# Side-chain swaps in a nanobody against a Kre9/Knh1-like domain

The target is the yeast cell wall synthesis Kre9/Knh1-like N-terminal domain-containing protein from Postia placenta.

Target sequence: MLATATLVTPLVSASGMTVNLTTPTVWMRGTNVNETWSSGVGPYNSGLFSLLLVNTNDTEVTQYTLATNVPAYYDIIHFTVPTDVPVSSNYTLQAVNLTNYEDIYDQSGTFSID

Starting nanobody, numbered sequentially along the chain: QVQLQESGGGLVQAGDSLRLSCTTSGSISSIVLVGWFRQAPGEEREFGASITRGGYTYYADSVKGRFTISRDNAKNTVYLQMNSLKAEDTAVYYCAAEDVWRGTEPKPYKYWGQGTQVTVSS

In silico complex, binder last:
Amino acid sequence: MLATATLVTPLVSASGMTVNLTTPTVWMRGTNVNETWSSGVGPYNSGLFSLLLVNTNDTEVTQYTLATNVPAYYDIIHFTVPTDVPVSSNYTLQAVNLTNYEDIYDQSGTFSID
Amino acid sequence: QVQLQESGGGLVQAGDSLRLSCTTSGSISSIVLVGWFRQAPGEEREFGASITRGGYTYYADSVKGRFTISRDNAKNTVYLQMNSLKAEDTAVYYCAAEDVWRGTEPKPYKYWGQGTQVTVSS
């Protein structure tokens, strides 16, 4: 009778996960930050996503994985800004499908990492 | 680490209402999930209701429509409003919480309160 709190069915429709990422203002490499979003889901109907950091310039797009297996219902993650990424003002965040990073659930606005 | 304190339990009659409170020792803004569970004598602990940091609520079928969970971030408190109480709602009610993900596998309901007794007489 007691429902185990099944956090989980990570099953989300193929294009149905909502992650409305907050756009950072400025991050400093090596510092601790929180990234927030609004998902509109709870633990019983939440999916998982990977959070990517994407740097785009005129000639190339470089992506870095910040976290994987992130529960959407958390609406927050805490981590340290990577030290091995270049200084740039052309970063965005992307929330993507765990097994297909081309399946982008949301992208933030552009921000800087110093 | 996170400490949870339930309050508001007591003895009431069937049909009455009661509001339970769960107060956290620190800022609730880092708590991603709070749930209320209950345990009647001789039974296993049963899920009742939960609320996420984003305000999404979930209810067990046995309480849906009668119980309402809510949170007040300024007071670091989660409430369980229990209406139309029945004798079968008699139980110890526990608040439980899950903290923010910090790069480790999340585990639901890491922290638990000591419980508050609710007794519904007919």

All structures and binding outcomes here come from computational prediction, not from measurement.

## V32A/P108F

Each variant is built on the template, the best design so far, which begins as the starting nanobody. Its CDR1 Val32 rests against target Tyr74, while CDR3 Pro108 has no lasting contact. For V32A/P108F, we'd expect weaker binding than the template's. The model cannot place the variant with confidence. Alanine may cover the tyrosine ring too poorly, though replacing the proline could also disturb CDR3.

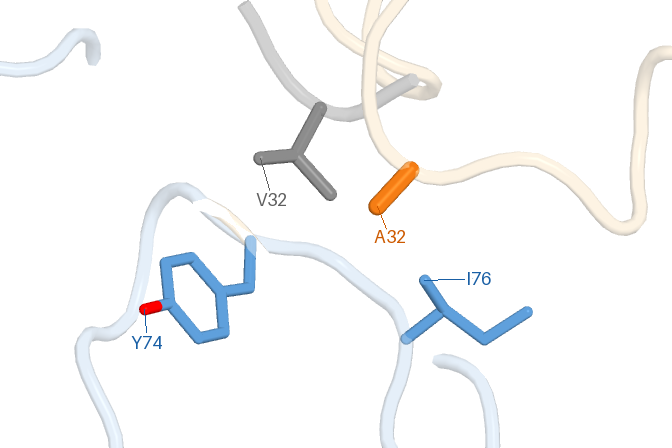
V32A near target Tyr74 and Ile76, with the old side chain gray, the new one orange and target residues blue. Only one of the repeated predictions is pictured each time, with dashes for its possible hydrogen bonds; the description keeps to bonds found in a majority of the models.

## S50R/K107R

Binder Ser50 in CDR2 makes no steady contact, and Lys107 in CDR3 only grazes target Tyr74. The predicted effect of S50R/K107R on binding is unfavorable. No reliable pose emerges. Arginine may be hard to fit where a small serine sat, but the swaps cannot be judged separately.

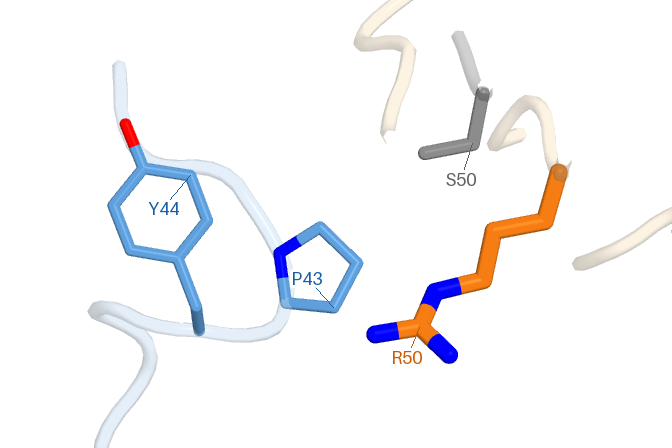
S50R with target Pro43 and Tyr44.

## W101F

The binder's CDR3 Trp101 lies against target Ala67, Val70, Tyr74 and Ile77. Between W101F and the template, the predicted advantage goes to the template. The variant's placement is uncertain, suggesting that phenylalanine cannot stand in for the indole in this starting arrangement.

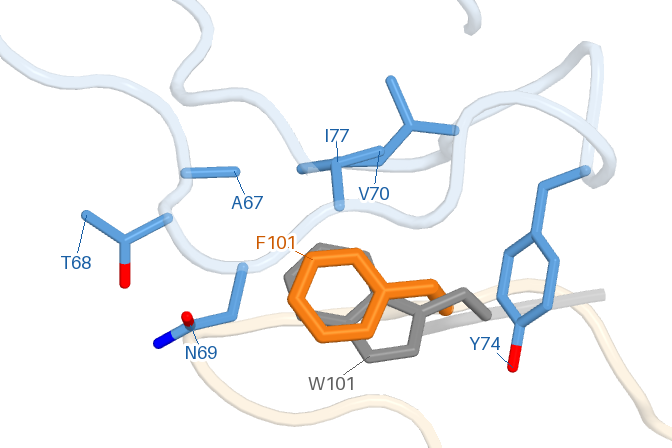
W101F with target Ala67, Val70, Tyr74 and Ile77.

## V32Y

Binder Val32, which touches target Tyr74, becomes tyrosine. Predicted affinity after V32Y stands below the template's, and the model settles on no trustworthy complex. The site probably suits valine's compact, branched shape better than a bulky ring.

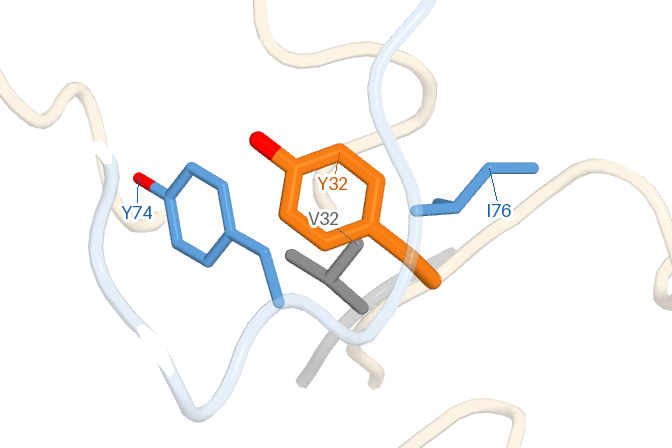
V32Y with target Tyr74 and Ile76.

## E98Y/P108R

In CDR3, binder Glu98 hydrogen-bonds to target Tyr73 and Tyr74 and packs against the latter, while Pro108 has no stable partner. Against the template, E98Y/P108R loses on predicted affinity. Its pose is unresolved. Removing a carboxylate that engages both tyrosines is a plausible cause, although Arg108 may contribute.

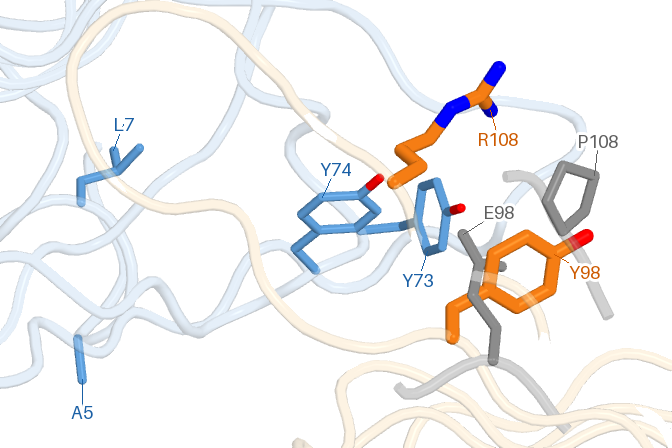
E98Y/P108R with target Ala5, Leu7, Tyr73 and Tyr74.

## S30D

Binder Ser30, in CDR1, has no steady hold on the target. The S30D variant is predicted to gain affinity. Asp30 hydrogen-bonds to target His78 and packs against it. A carboxylate is a good partner for an imidazole NH, and this added link likely explains the gain. The variant becomes the template.

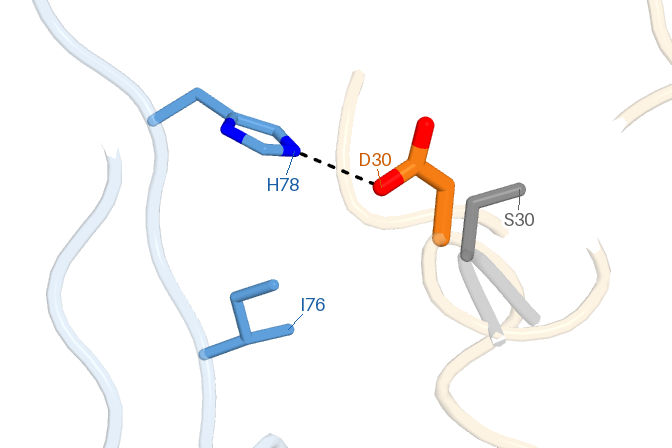
S30D with target Ile76 and His78.

## T104L/K110H

Neither Thr104 nor Lys110, both in the binder's CDR3, touches the target consistently. For T104L/K110H, we'd expect stronger binding than the template's. The new side chains make no steady contact either, so direct contacts do not explain the result. Both swaps are carried forward.

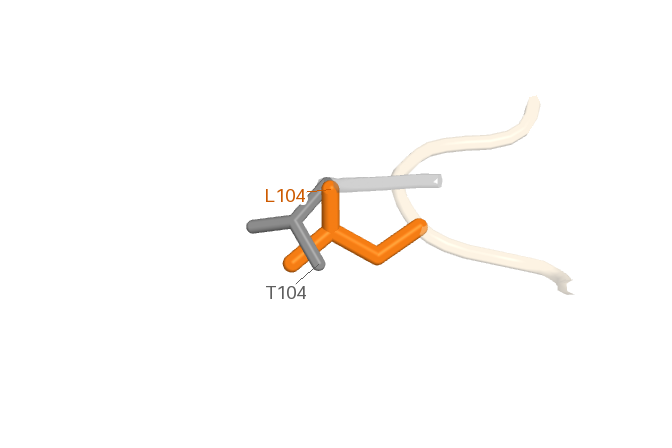
T104L, with no target residue close enough to be drawn.

## Y58N/W101L

Binder Tyr58 in CDR2 packs against target Tyr44, and Trp101 in this template sits against target His78. The modelled effect of Y58N/W101L on binding is favorable. Asn58 only brushes Tyr44, while Leu101 keeps the His78 contact. Smaller side chains may let the loops seat better, though neither swap can take the credit alone. Since Trp101 had already changed partners, the earlier phenylalanine result may belong to a different setting. Both swaps join the template.

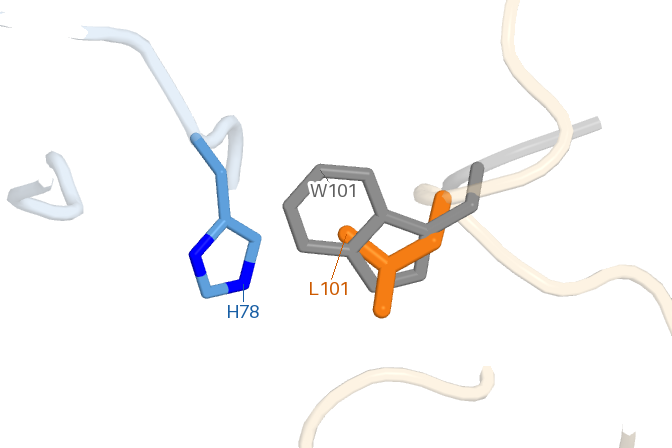
W101L with target His78.

## D30S/Y56F

Binder Asp30 bonds to target His78. In CDR2, Tyr56 lies along target Gly40, Val41 and Gly42 and hydrogen-bonds to Asn45. Between D30S/Y56F and the template, predicted binding favors the template. Ser30 scarcely reaches His78, and Phe56, lacking the hydroxyl, keeps only Val41 and Gly42. The lost hydrogen bonds probably account for the decline.

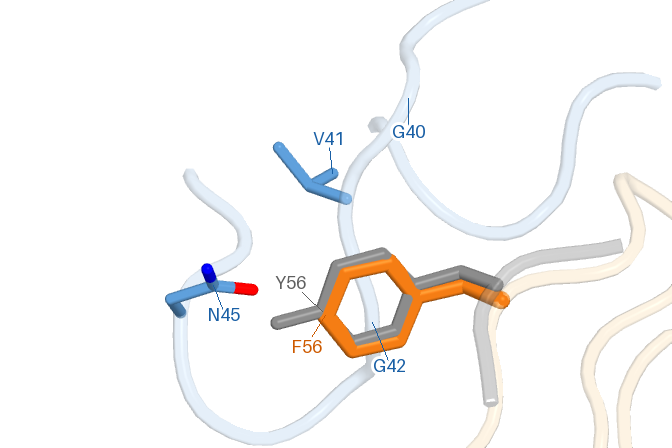
Y56F with target Gly40, Val41, Gly42 and Asn45.

## G54V/G103R

Binder Gly54 in CDR2 lightly touches target Asp75, as Gly103 in CDR3 does target Tyr74. Predicted affinity after G54V/G103R stands far below the template's. Yet Val54 packs against Asp75, and Arg103 meets target Tyr74 and Ile77 and hydrogen-bonds to the Thr68 backbone. The added contacts do not explain the loss. Either glycine may permit a loop shape that larger residues strain.

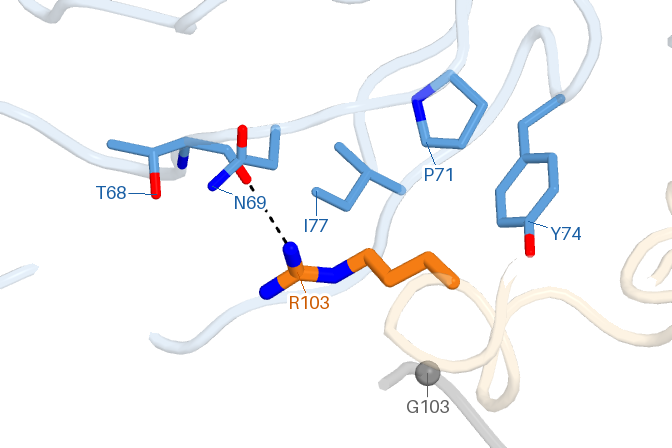
G103R with target Thr68, Tyr74 and Ile77.

## S29N/P108N

Binder Ser29 in CDR1 grazes target Ile76, and Pro108 has no steady contact. Against the template, S29N/P108N wins on predicted affinity. Asn29 still only grazes Ile76, and Asn108 finds no partner. Nearby, however, binder Pro106 gains packing against target Pro71, and binder Lys107 against target Pro43 and Tyr44. Releasing the proline's backbone constraint may help CDR3 settle, although the swaps are not tested apart. Both enter the template.

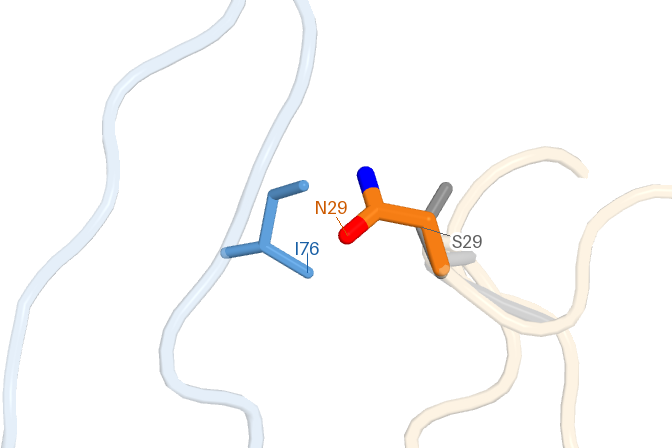
S29N with target Ile76.

## D30V/T52L

Binder Asp30 holds target His78, and Thr52 in CDR2 rests against target Tyr73. The D30V/T52L variant is predicted to lose much of its affinity, and no dependable pose is found. Valine's side chain cannot hydrogen-bond to the histidine, and leucine may crowd the tyrosine. Either could be responsible.

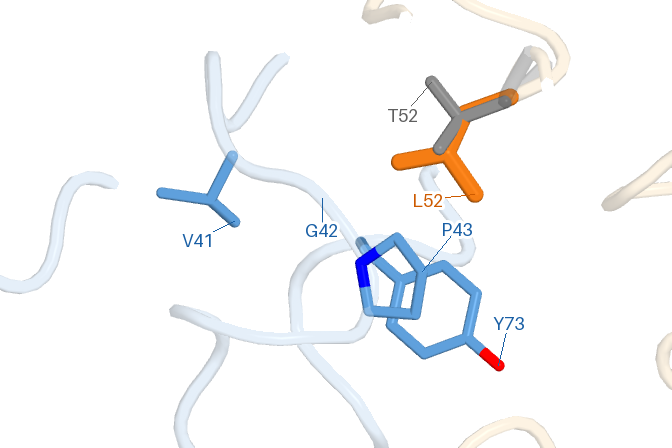
T52L, with the variant laid onto the earlier design's pose, near target Val41, Gly42, Pro43 and Tyr73.

## L104I/P106K

Binder Leu104 now packs against target Val70 and Tyr74, and Pro106 against target Pro71 and Tyr73. For L104I/P106K, we'd expect weaker binding than the template's. Neither replacement keeps a steady contact. Binder Glu105 also loses its backbone hydrogen bond to target Tyr74, and Lys107 leaves target Pro43 and Tyr44. This stretch of CDR3 seems to bind as a unit, perhaps relying on proline's rigidity, leucine's shape or both.

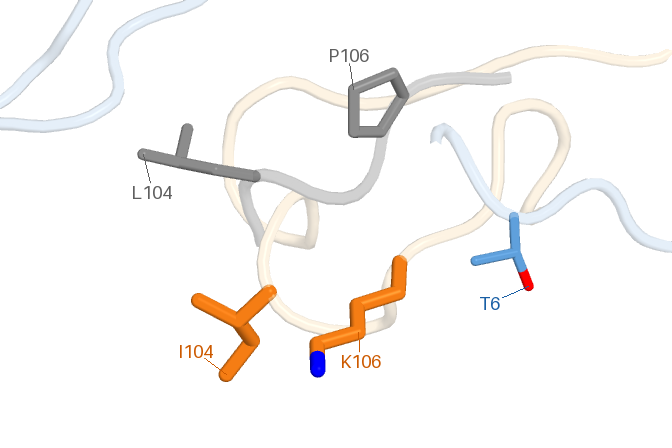
L104I/P106K, with the old binder laid onto the new pose, near target Thr6.

## G54K

Binder Gly54, at the edge of target Asp75, becomes lysine. The predicted effect of G54K on binding is strongly unfavorable. Lys54 packs against Asp75, but binder Asp30 loses its packing on target His78, and Tyr56 loses target Gly42 and the bond to Asn45. Despite the complementary charge, a side chain here appears to unseat the binder, as valine may also have done.

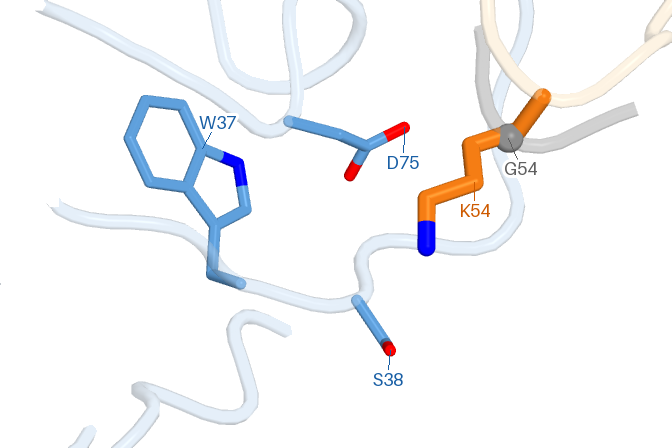
G54K with target Trp37, Ser38 and Asp75.

## D30G/V32L

In CDR1, binder Asp30 bonds to target His78 and Val32 touches target Tyr74. Between D30G/V32L and the template, the template has a large predicted advantage. The variant has no convincing placement. Glycine gives up the histidine's partner, and leucine may fit poorly in valine's space, but their shares are unknown.

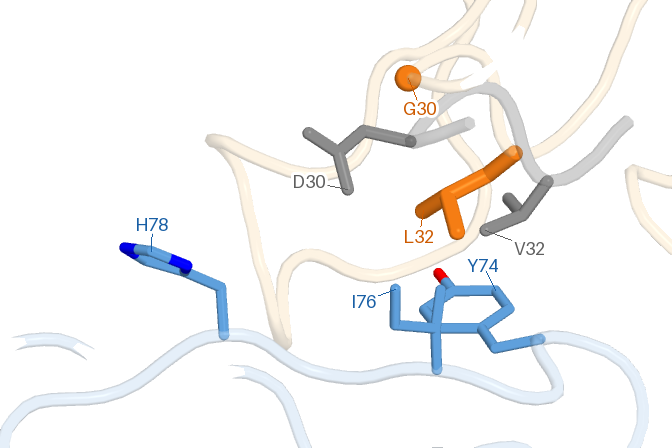
D30G/V32L with target Tyr74, Ile76 and His78.

## N58Y/P106Y

Binder Asn58 now packs against target Tyr44, and Pro106 against target Pro71 and Tyr73. Predicted affinity after N58Y/P106Y stands far below the template's. Both tyrosines keep those partners, but other contacts go: binder Leu33 with target Tyr73, the binder's Glu105 backbone with target Tyr74, and binder Lys107 with target Pro43. The larger rings may push neighbouring residues off the surface.

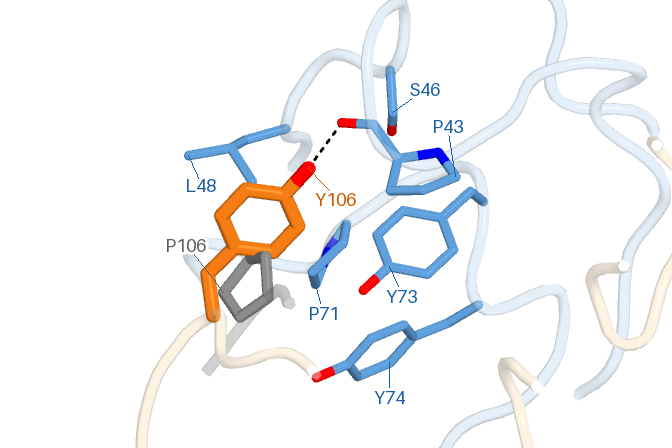
P106Y with target Pro43, Pro71, Tyr73 and Tyr74.

## R53A/G54R

In CDR2, binder Arg53 hydrogen-bonds to the backbone of target Asp75 and packs against Ile76, while Gly54 skims Asp75. Against the template, R53A/G54R loses heavily on predicted affinity. The model cannot position it reliably. An arginine one place along apparently cannot replace Arg53, and filling position 54 may be costly in itself.

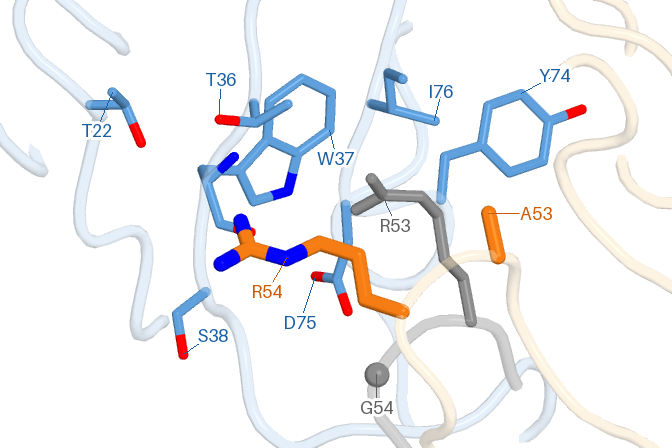
R53A/G54R with target Trp37, Ser38, Asp75 and Ile76.

## N58H

Binder Asn58, which lies against target Tyr44, becomes histidine. The N58H variant is predicted to suffer a large drop in affinity. His58 holds no steady contact. Binder Val100 gains target His78, but Asp30 loses its packing there, and Leu104 and Pro106 part from target Val70 and Pro71, respectively. A ring at 58 may shift the whole binder, which would also fit the results with tyrosine.

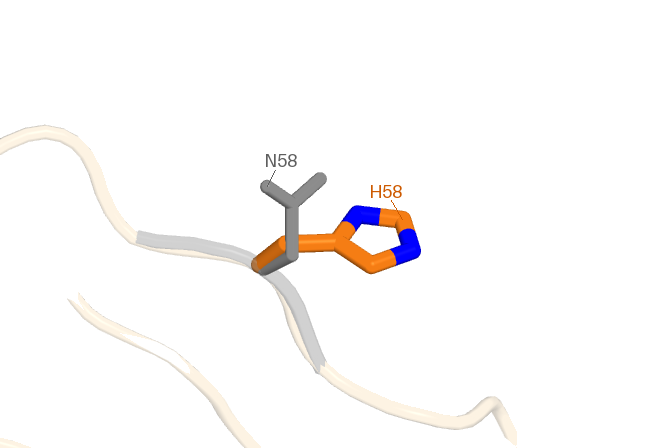
N58H, with the old binder laid onto the new pose and no target residue close enough to be drawn.

## D30S/Y56R

Binder Asp30 bonds to target His78, while Tyr56 covers target Gly40 to Gly42 and bonds to Asn45. For D30S/Y56R, we'd expect far weaker binding than the template's. Ser30 hardly meets His78, and Arg56 retains only Val41. Phenylalanine cost less alongside the same serine, though in an earlier template, suggesting that a flat aromatic ring suits this glycine-rich loop.

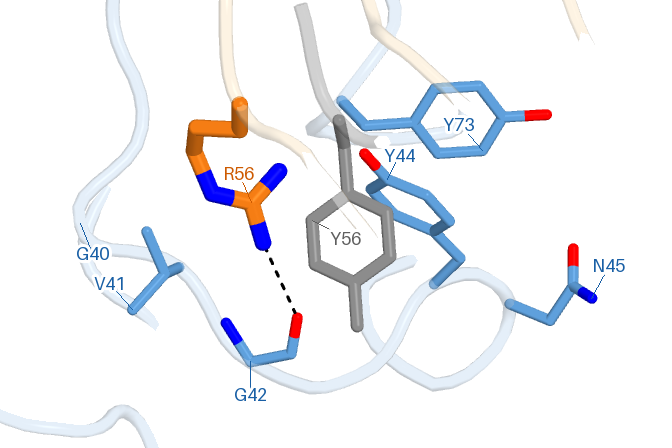
Y56R with target Gly40, Val41, Gly42 and Asn45.

## What the target wants from a binder

The best design carries S29N/S30D/Y58N/W101L/T104L/P108N/K110H. It has a confidently modelled interface and is predicted to bind far better than the start.

Final sequence: QVQLQESGGGLVQAGDSLRLSCTTSGSINDIVLVGWFRQAPGEEREFGASITRGGYTNYADSVKGRFTISRDNAKNTVYLQMNSLKAEDTAVYYCAAEDVLRGLEPKNYHYWGQGTQVTVSS

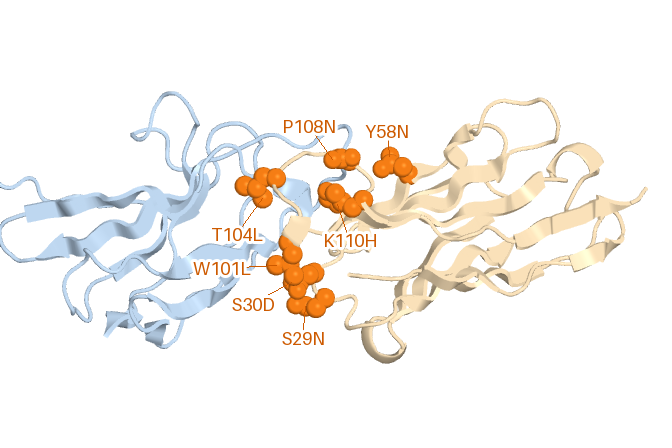
The whole final complex, with the target pale blue, the binder pale orange and side chains that differ from the start as orange spheres.

The modelled interface centres on target Tyr73 and Tyr74. The predictions favor a binder carboxylate at 98 to hydrogen-bond with both, surrounded by modest-sized side chains: Val32, Leu33, Thr52, Val100, Leu104 and Pro106. The backbones of binder Glu105 and Lys107 add hydrogen bonds to the same tyrosines.

Toward one side, they favor binder Asp30 and Leu101 against target His78, with Arg53 reaching the target's Asp75 backbone and Ile76. Toward the other, they favor binder Tyr56, with both ring and hydroxyl, along the target loop from Gly40 to Asn45, and a small asparagine at 58 beside target Tyr44. Support is most direct for binder Val32, Gly54, Asp30 and Asn58, each tested by a single swap. Leu33, Val100 and Glu105 are never varied.

The predictions argue against a side chain at binder position 54, a ring at 32 or 58, and removal of Asp30. Variants that replace Pro106 also fare poorly, though always with a second swap. A new contact appears to help only when the surrounding loops can keep the ones they already make.